# Substitutions in an antibody Fv modelled against a ProQ/FINO family protein

The target is a ProQ/FINO family protein from Arsenophonus, possibly a single domain of it.

Target sequence: LESPKPLKVGIGKDIRKMIAEKGLDIPNSQISTGLMAYTQTEAYQKSLVEFSSRFNLDGLVDGEVTDKQRERAKKKLDELQASK

Starting antibody Fv: VH: QVQLQQSAAELARPGASVKMSCKASGYTITGYFMHWIKQRPGQGLEWIGYIFPLLGLTEYNQKFRDKTTLTADKSSSTAYMQLSSLTSEDSAVYYCARDGDTSLDLDYWGQGTLVTVSA VL: QAVVTQESALTTSPGETVTLTCRSSTGAVTEDNHANWVQEKPDHLFTGLIGGTSNRFPGVPARFSGSLIGDKAALTITGAQTEDEAIYFCALRHNLRFVFGGGTKLTVL

Structure prediction before any mutation:
């Protein structure tokens, strides 16, 4: 994921729905763990600073990145840089 | 029953690349982390990195970042590891291992793929 | 980067209780490190035993248990059997990354 974009709030529910529709046997806990790992990456945190919009599974705008969320992302980026 | 079947041993020359596979059965690889581990004789185990195919997420040990590429083919239920610019230090057995869930880690291991790098 | 240290070798006898330990150079091992214990038998046969410090994987005999003892993770084999002769690795988790110990060769005589 070289250039991620901010994900829709609640996208985990959409992923679970998609998984069920495709008949895939993936536990909810694995989806949650995967999303947590994905959203904690430096690349994803940079996207929260860069973009004003959030995007759903179809790539369409679905929500926004609030100023508080952007500030939190900047703090997380600082922590990631310090832990290098 | 969960099984991880790895590809056959590789013999390669310095500077070449090899790509090995880890075919999973008994579960859906798409939603699970797959880790890769290196074992050199007498040096124990080194964690290389993981792939989480559902989101295309990879993470690498810094030591292996410029050496290793992890990919997966969800339709064939197969994870891959490519090693590039081979040297004698890359001669080892390489394992894939599944990360079971948040409270259980590394529960199933492949049988290993031996890579031998010789001039 | 963390260094994970294990005893290089231990010897026990059938029926005895033996404890293997796993120490981190960066500090005390905690539940957040999700200590993993993996058994290697001849011909590179790896079997997961314990994850998340104390959780036995399905099918692993009850004689294997994991815990924290002091600043270390520990694998205890209560009533060791001859088939338990193997190399035991611990791995400590940090945000989905693992650091492996050097392994402990357990001899059961």
């Amino acid at each position: 994921l070289e250039s991620p974009k901010p994900l829709k709030v609640g996208i985990g529910k959409d992923i679970r729905k998609m998984i069920a529709e495709k008949g895939l046997d993936i536990p909810n806990s694995q989806i949650s763990t995967g999303l947590m790992a994905y959203t904690q990456t430096e690349a994803y945190q940079k996207s929260l600073v860069e973009f004003s919009s959030r995007f759903n599974l179809d790539g369409l705008v679905d929500g926004e990145v609030t100023d508080k969320q952007r500030e939190r992302a900047k703090k997380k980026l600082d922590e990631l840089q310090a832990s290098k | 029953q969960v099984q991880l079947q790895q590809s056959a041993a590789e013999l390669a020359r310095p500077g070449a690349s090899v790509k090995m596979s880890c075919k999973a059965s008994g579960y859906t690889i798409t939603g699970y982390f797959m880790h890769w581990i290196k074992q050199r004789p007498g040096q124990g185990l080194e964690w290389i990195g993981y792939i989480f195919p559902l989101l295309g997420l990879t993470e690498y040990n810094q030591k292996f970042r410029d050496k290793t590429t992890l990919t997966a083919d969800k339709s064939s239920s197969t994870a891959y590891m490519q090693l590039s610019s081979l040297t004698s230090e890359d001669s080892a057995v390489y394992y894939c291992a599944r990360d079971g869930d948040t409270s259980l880690d590394l529960d199933y291991w492949g049988q290993g793929t031996l890579v031998t790098v010789s001039a | 980067q963390a260094v994970v240290t294990q005893e290089s070798a231990l010897t026990t006898s059938p029926g005895e209780t033996v404890t293997l330990t796993c120490r981190s150079s960066t500090g005390a091992v905690t539940e957040d490190n999700h200590a993993n214990w993996v058994q290697e038998k001849p011909d590179h046969l790896f079997t997961g035993l314990i994850g998340g410090t104390s959780n036995r994987f399905p099918g692993v005999p009850a004689r294997f248990s994991g815990s924290l003892i002091g600043d270390k993770a520990a694998l205890t084999i209560t009533g060791a059997q001859t088939e338990d002769e193997a190399i035991y690795f611990c791995a400590l988790r940090h945000n989905l990354r693992f650091v492996f110990g050097g392994g402990t060769k357990l001899t059961v005589l």

Antibody residues carry HC (heavy chain) or LC (light chain) and are numbered sequentially along each chain. Residues without a prefix belong to the target. All structures and binding effects here are computed, not measured.

The site runs from a loop bearing Ile26 and Pro27 into a helical stretch from Ser29 to Tyr38. CDR-H1 covers the loop and Gln30 and reaches along the helix with HC Phe33, while CDR-H2 lies over Gly34, Leu35, Ala37 and Tyr38. The starting design is the first running best.

## HC Thr28Tyr, Gly100Tyr and Asp101Gln

HC Thr28 rests on Ile26, while HC Gly100 and HC Asp101 graze Gln30. This variant is predicted to bind far less well than the running best. It has no reliable pose, so crowding by the two tyrosines is only a guess.

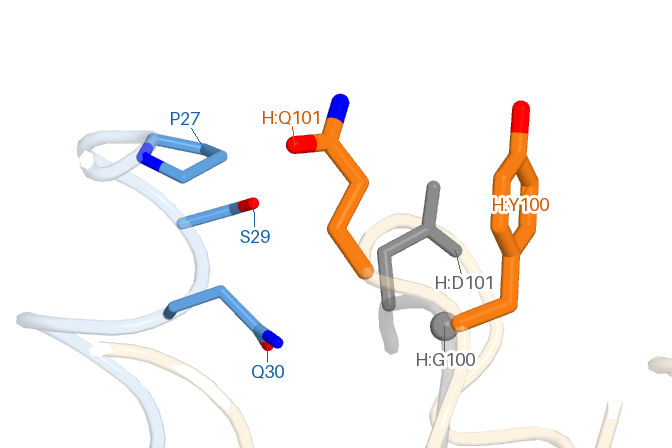
HC Asp101Gln and Gly100Tyr near Pro27, Ser29 and Gln30, with old side chains gray, new ones orange and target residues blue. Here and below, any dashes link polar atoms that lie close in one sampled model; the text counts only contacts that most of the models share.

## HC Gly31Phe and Leu104Ser

HC Gly31 hydrogen-bonds to Gln30 through its backbone, and HC Leu104 has no stable contact. The pair leaves predicted affinity about as it is and is not kept. HC Phe31 settles among the greasy Met18, Ile19, Leu24, Ile26 and Ile31, but its backbone bond goes and its neighbours release Ile26 and Pro27. Gains and losses may cancel.

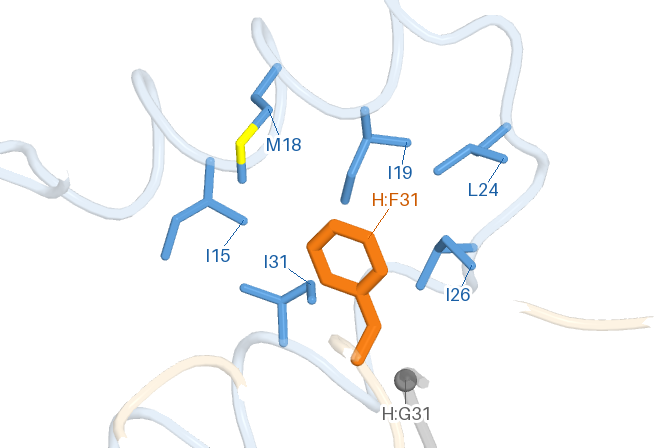
HC Gly31Phe beside Met18, Ile19, Leu24, Ile26 and Ile31.

## HC Leu55Met and Asp101His

HC Leu55 lies against Gly34, Leu35 and Tyr38, and HC Asp101 skims Gln30. The computed effect on binding is unfavorable. Methionine keeps the same partners, and histidine reaches Pro27 and Ser29. However, CDR-H1 loses its hold on Ile26 and a bond to Gln30, which may outweigh the new CDR-H3 contacts.

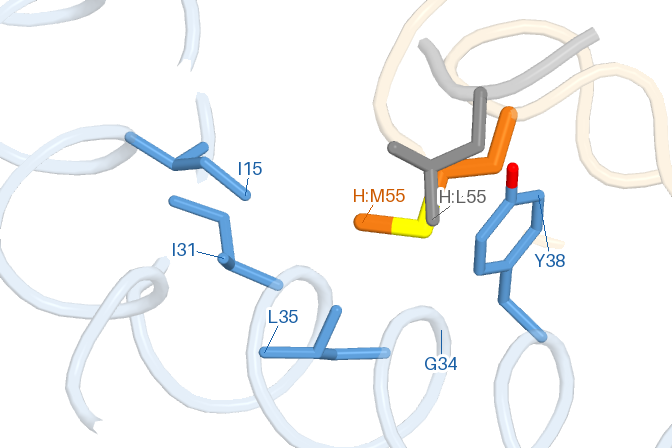
HC Leu55Met beside Gly34, Leu35 and Tyr38.

## HC Phe52Asn, Leu54Tyr and Gly56Leu

HC Phe52 covers Gly34, HC Leu54 brushes Ile15, Met18, Ile19 and Ile31, and HC Gly56 has no lasting contact. Predicted binding deteriorates sharply, and the pose becomes uncertain. A helical glycine leaves a flat surface suited to a ring, so losing HC Phe52 is one plausible cause.

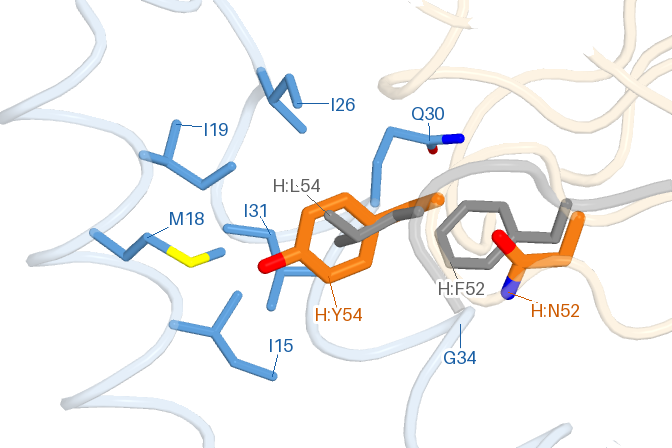
HC Leu54Tyr and Phe52Asn laid onto the earlier pose, near Ile15, Ile19, Ile31 and Gly34.

## HC Asp101Ser, HC Thr102Asp and LC Asn33Asp

HC Asp101 only grazes Gln30, and the other two residues make no steady contact. With these substitutions, binding is predicted to be enhanced, and all three enter the running best. HC Asp102 hydrogen-bonds to Ser29, whose hydroxyl is a natural partner for a carboxylate. This is the only new contact, though the aspartate is not tested alone.

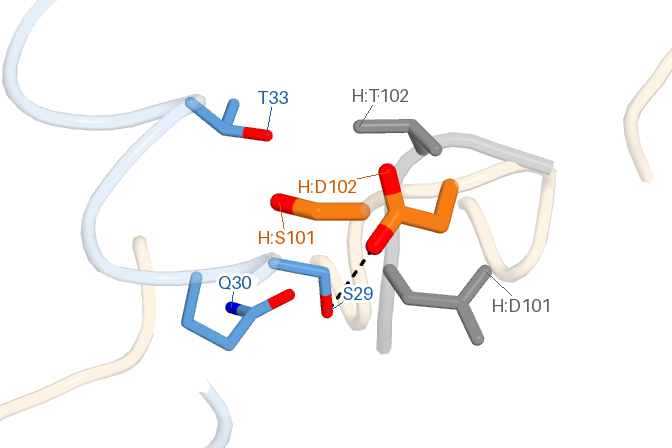
HC Thr102Asp and Asp101Ser near Ser29, Gln30 and Thr33.

## HC Leu55Phe, Gly100His and Asp102Gly

HC Leu55 contacts Gly34, Leu35 and Tyr38, HC Gly100 skims Gln30, and HC Asp102 bonds to Ser29. In the model, this variant binds less well than the running best. HC Phe55 adds Ile15, but glycine cannot reproduce the aspartate's bond, and contacts with Ile26, Gln30 and Ala37 slip elsewhere. Extra packing apparently fails to compensate.

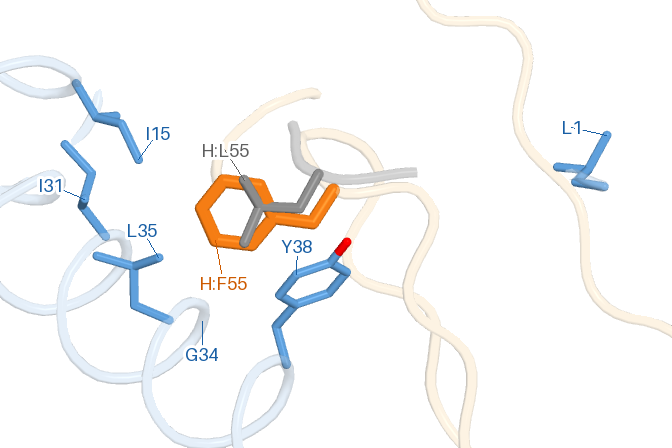
HC Leu55Phe beside Ile15, Gly34, Leu35 and Tyr38.

## HC Leu55Asn, Glu59Ile and Gly100Ser

HC Leu55 sits on the helix, while HC Glu59 and HC Gly100 lightly touch Thr41 and Gln30, respectively. These substitutions greatly weaken predicted affinity, leaving no trustworthy pose. Asparagine is close to leucine in size, but its polar amide probably suits Leu35 and Tyr38 poorly.

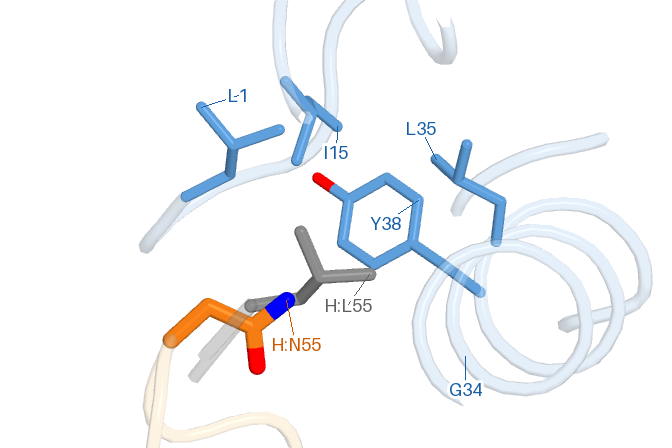
HC Leu55Asn laid onto the earlier pose, near Gly34, Leu35 and Tyr38.

## HC Gly100Tyr, HC Asp102Asn and LC Leu96Arg

HC Gly100 brushes Gln30, HC Asp102 bonds to Ser29, and LC Leu96 grazes Thr33 and Ala37. The modelled effect is unfavorable. HC Asn102 trades Ser29 for Thr33 and the Gln30 backbone, LC Arg96 reaches Gln40 and the Ala37 backbone, and the tyrosine gains nothing. The new bonds may not repay the lost Ser29 bond and looser packing on Thr33 and Gly34.

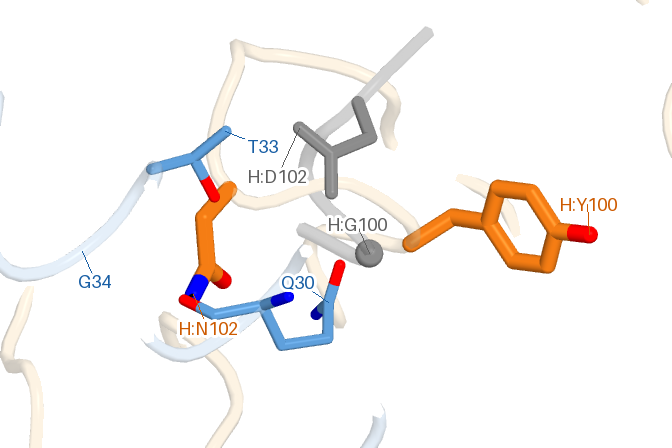
HC Asp102Asn and Gly100Tyr near Gln30, Thr33 and Gly34, with the old binder laid onto the new pose.

## HC Tyr32Ser and Asp99Glu

HC Tyr32 leans on Gln30, which HC Asp99 only skims. Computed binding deteriorates. Both new side chains merely graze Gln30, although HC Ser101 now packs there. Serine is probably too small to replace the ring.

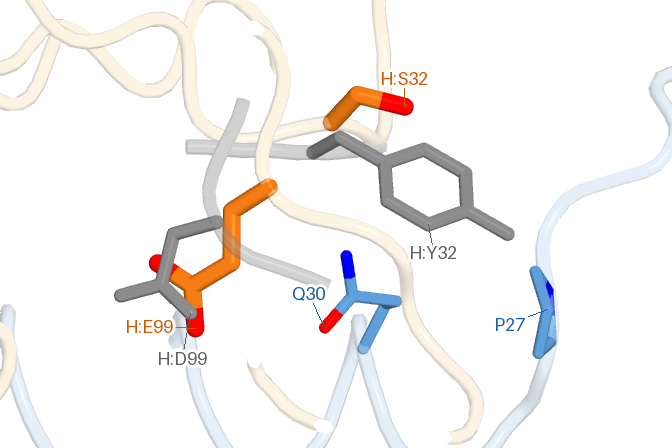
HC Tyr32Ser and Asp99Glu near Pro27 and Gln30.

## HC Leu55Asn, Asp99His and Asp102Glu

HC Leu55 covers Gly34, Leu35 and Tyr38, HC Asp99 brushes Gln30, and HC Asp102 bonds to Ser29. With these applied, binding is expected to be greatly reduced. No dependable pose emerges. This repeat with HC Asn55 strengthens the suspicion against it, though the longer acid could also disturb the Ser29 bond.

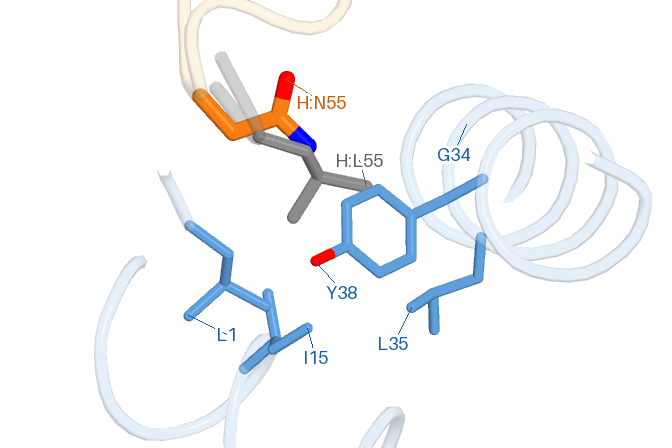
HC Leu55Asn laid onto the earlier pose, beside Gly34, Leu35 and Tyr38.

## HC Gly31Phe, Tyr32His and Leu54Phe

HC Gly31 bonds to Gln30, HC Tyr32 packs against it, and HC Leu54 now touches Ile19. This variant is predicted to outperform the running best and replaces it. HC Phe31 again meets Met18, Ile19, Leu24, Ile26 and Ile31, HC Phe54 covers Ile15 and Met18, and HC His32 keeps a ring on Gln30 while reaching Pro27.

Burying this hydrophobic patch plausibly helps. HC Gly31Phe brought no net gain earlier, so any benefit seems to depend on the residues around it.

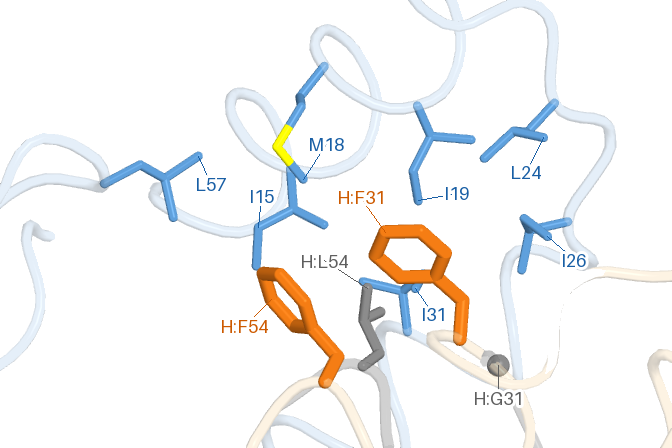
HC Gly31Phe and Leu54Phe beside Ile15, Met18, Ile19, Leu24, Ile26 and Ile31.

## HC Gly56Asp and Asp99Val

HC Gly56 has no steady contact, while HC Asp99 now bonds to Gln30 through both backbone and side chain. The pair weakens predicted affinity severely, and the model cannot place the binder with confidence. Valine removes a polar partner and aspartate restricts a flexible backbone, but this variant cannot separate those effects.

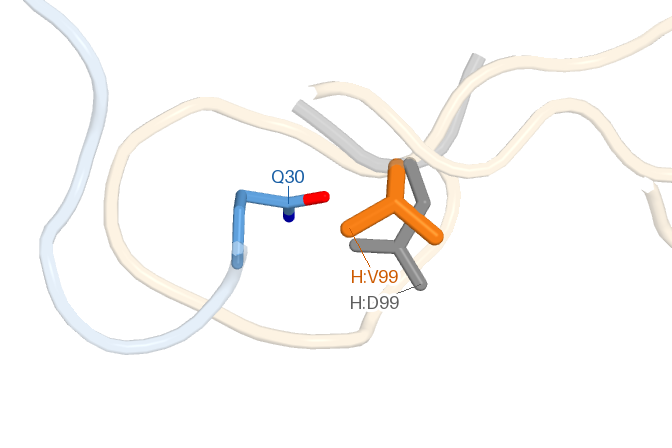
HC Asp99Val laid onto the earlier pose, next to Gln30.

## HC Phe31Val, Leu57Tyr and Ser101Trp

HC Phe31 occupies the hydrophobic patch, HC Leu57 contacts Ala37 and Tyr38, and the HC Ser101 backbone bonds to Gln30. The predicted effect is strongly unfavorable, with no credible pose. Valine may underfill the patch, or the larger rings may crowd the helix.

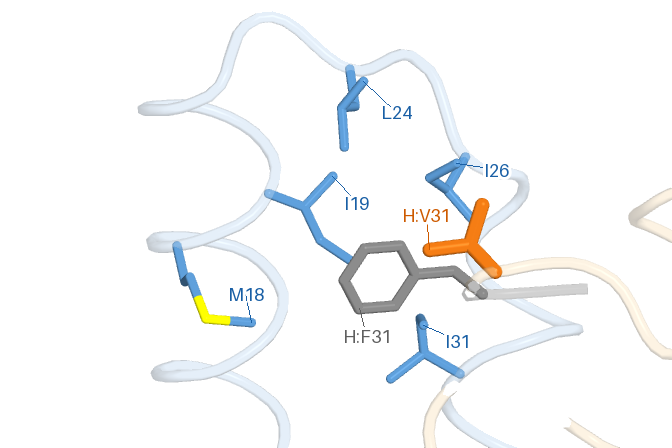
HC Phe31Val laid onto the earlier pose, near Met18, Ile19, Leu24, Ile26 and Ile31.

## HC Gly56Asp and Leu104Ser

HC Gly56 stays clear of the target, whereas HC Leu104 now lies against Ser29, Gln30 and Thr33. Modelled binding deteriorates. Neither new residue makes a stable contact. HC Leu104Ser appeared tolerable when the leucine touched nothing, but here it removes packing. HC Asp56 may also contribute.

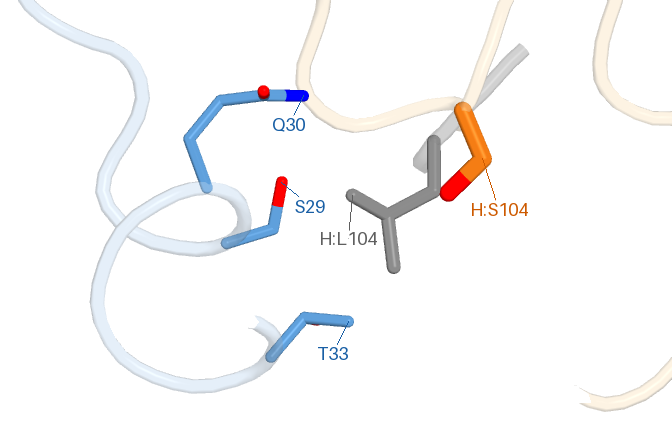
HC Leu104Ser near Ser29, Gln30 and Thr33.

## HC Thr28Leu and Asp99Gln

HC Thr28 now rests on Leu24, and HC Asp99 bonds to Gln30. With this pair, binding is predicted to be reduced. Leucine keeps the Leu24 contact, and glutamine keeps only the backbone bond. HC Phe31 gains Ile15 but leaves Leu24, Ile26 and Ile31, so poorer seating of that ring may be the cost.

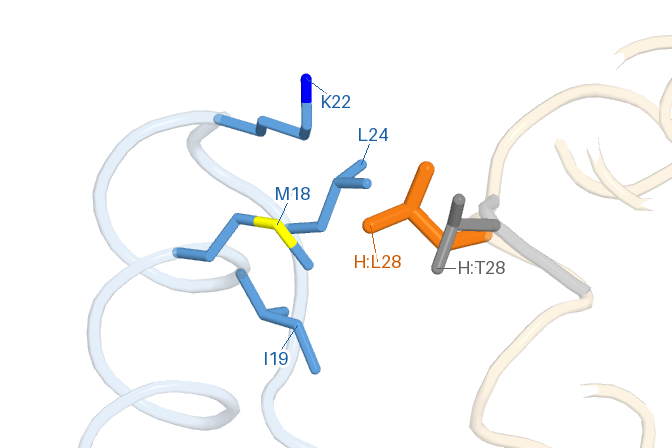
HC Thr28Leu near Met18, Ile19, Lys22 and Leu24, with the old binder laid onto the new pose.

## HC Phe52Thr, Leu55Ala and Leu104His

HC Phe52 covers Gln30, Ile31 and Gly34, HC Leu55 covers Gly34, Leu35 and Tyr38, and HC Leu104 covers Ser29, Gln30 and Thr33. The variant is computed to bind far more weakly than the running best and finds no convincing pose. Each substitution strips hydrophobic surface from the helix, a likely shared cause.

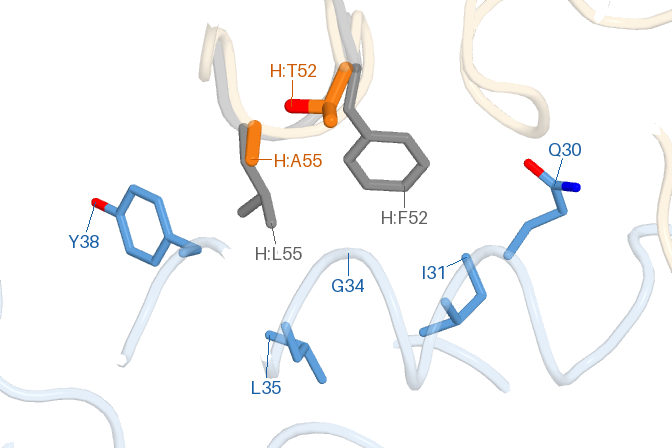
HC Leu55Ala and Phe52Thr laid onto the earlier pose, near Gln30, Ile31, Gly34, Leu35 and Tyr38.

## HC Thr28Asp and Asp99Val

HC Thr28 touches Leu24, and HC Asp99 bonds to Gln30. The pair improves predicted affinity and joins the running best. The pose shifts, with HC Asp28 on Ile26 and HC Val99 out of steady contact. HC Phe31 gives up Met18 and Leu24 for Ile15 and Gln30, bonding to the latter through its backbone.

The contacts do not clearly explain the gain. They do show that HC Asp99 is dispensable in this setting, which casts suspicion on HC Gly56Asp in the earlier valine variant.

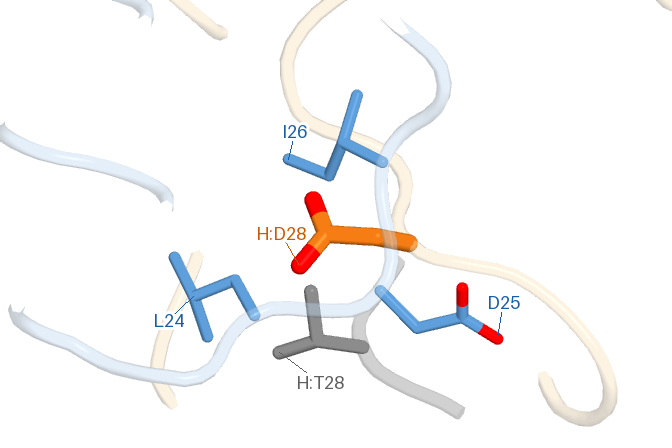
HC Thr28Asp near Leu24, Asp25 and Ile26.

## HC Ile29Val and Gly56Asp

Neither HC Ile29 nor HC Gly56 holds a steady target contact. The computed effect is strongly unfavorable. The pose moves and HC Asp56 grazes Leu1. HC His32 gains a bond to Gln30, but HC Phe54 leaves Leu35 and HC Asp102 leaves Ser29. Every variant replacing HC Gly56 loses ground, suggesting that CDR-H2 needs glycine to keep its shape.

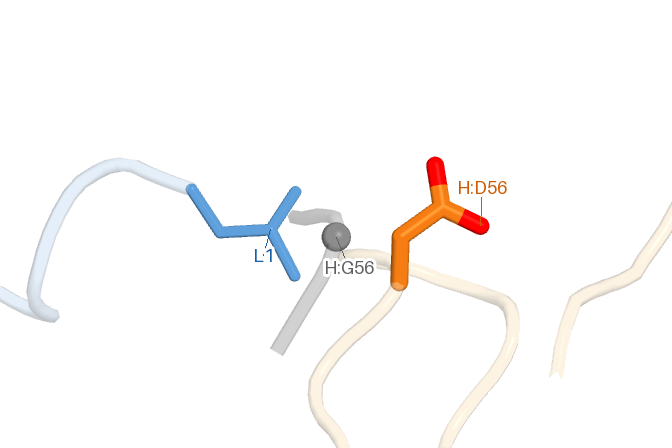
HC Gly56Asp near Leu1.

## The overall best design

The best design carries HC Thr28Asp, Gly31Phe, Tyr32His, Leu54Phe, Asp99Val, Asp101Ser and Thr102Asp, plus LC Asn33Asp. It is predicted to bind far better than the start, with a confidently modelled interface.

Final sequence: VH: QVQLQQSAAELARPGASVKMSCKASGYDITFHFMHWIKQRPGQGLEWIGYIFPFLGLTEYNQKFRDKTTLTADKSSSTAYMQLSSLTSEDSAVYYCARVGSDSLDLDYWGQGTLVTVSA VL: QAVVTQESALTTSPGETVTLTCRSSTGAVTEDDHANWVQEKPDHLFTGLIGGTSNRFPGVPARFSGSLIGDKAALTITGAQTEDEAIYFCALRHNLRFVFGGGTKLTVL

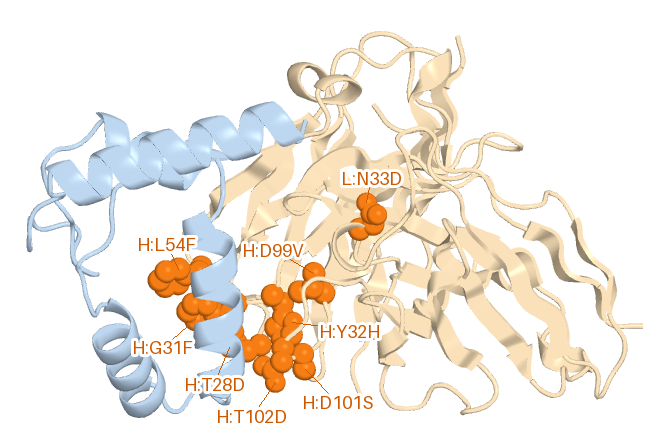
The final complex, with the target pale blue, the binder pale orange and side chains that differ from the start as orange spheres.

## What this target wants from a binder

The predictions favor aromatic rings on the hydrophobic patch, with HC Phe31 against Ile15, Ile26, Ile31 and Leu35, and HC Phe54 against Ile15, Leu35 and Leu57. They also favor nonpolar cover along the helix: HC Phe52 over Gly34 and Tyr38, HC Leu55 and HC Leu57 on Tyr38, and HC Phe33 and HC Leu104 on Ala37.

At the polar end, they favor a short acid, HC Asp102, bonding to Ser29 and Gln30, and a ring at HC 32 against Gln30. HC Asp28 on Ile26 and LC Asn95 on Leu80 and Ser83 complete the edges.

The predictions disfavor small or polar residues at HC 52 and HC 55, and replacement of HC Gly56, Gly100 or Asp102. Because substitutions always come in groups, these preferences are inferred from recurring patterns rather than established one residue at a time.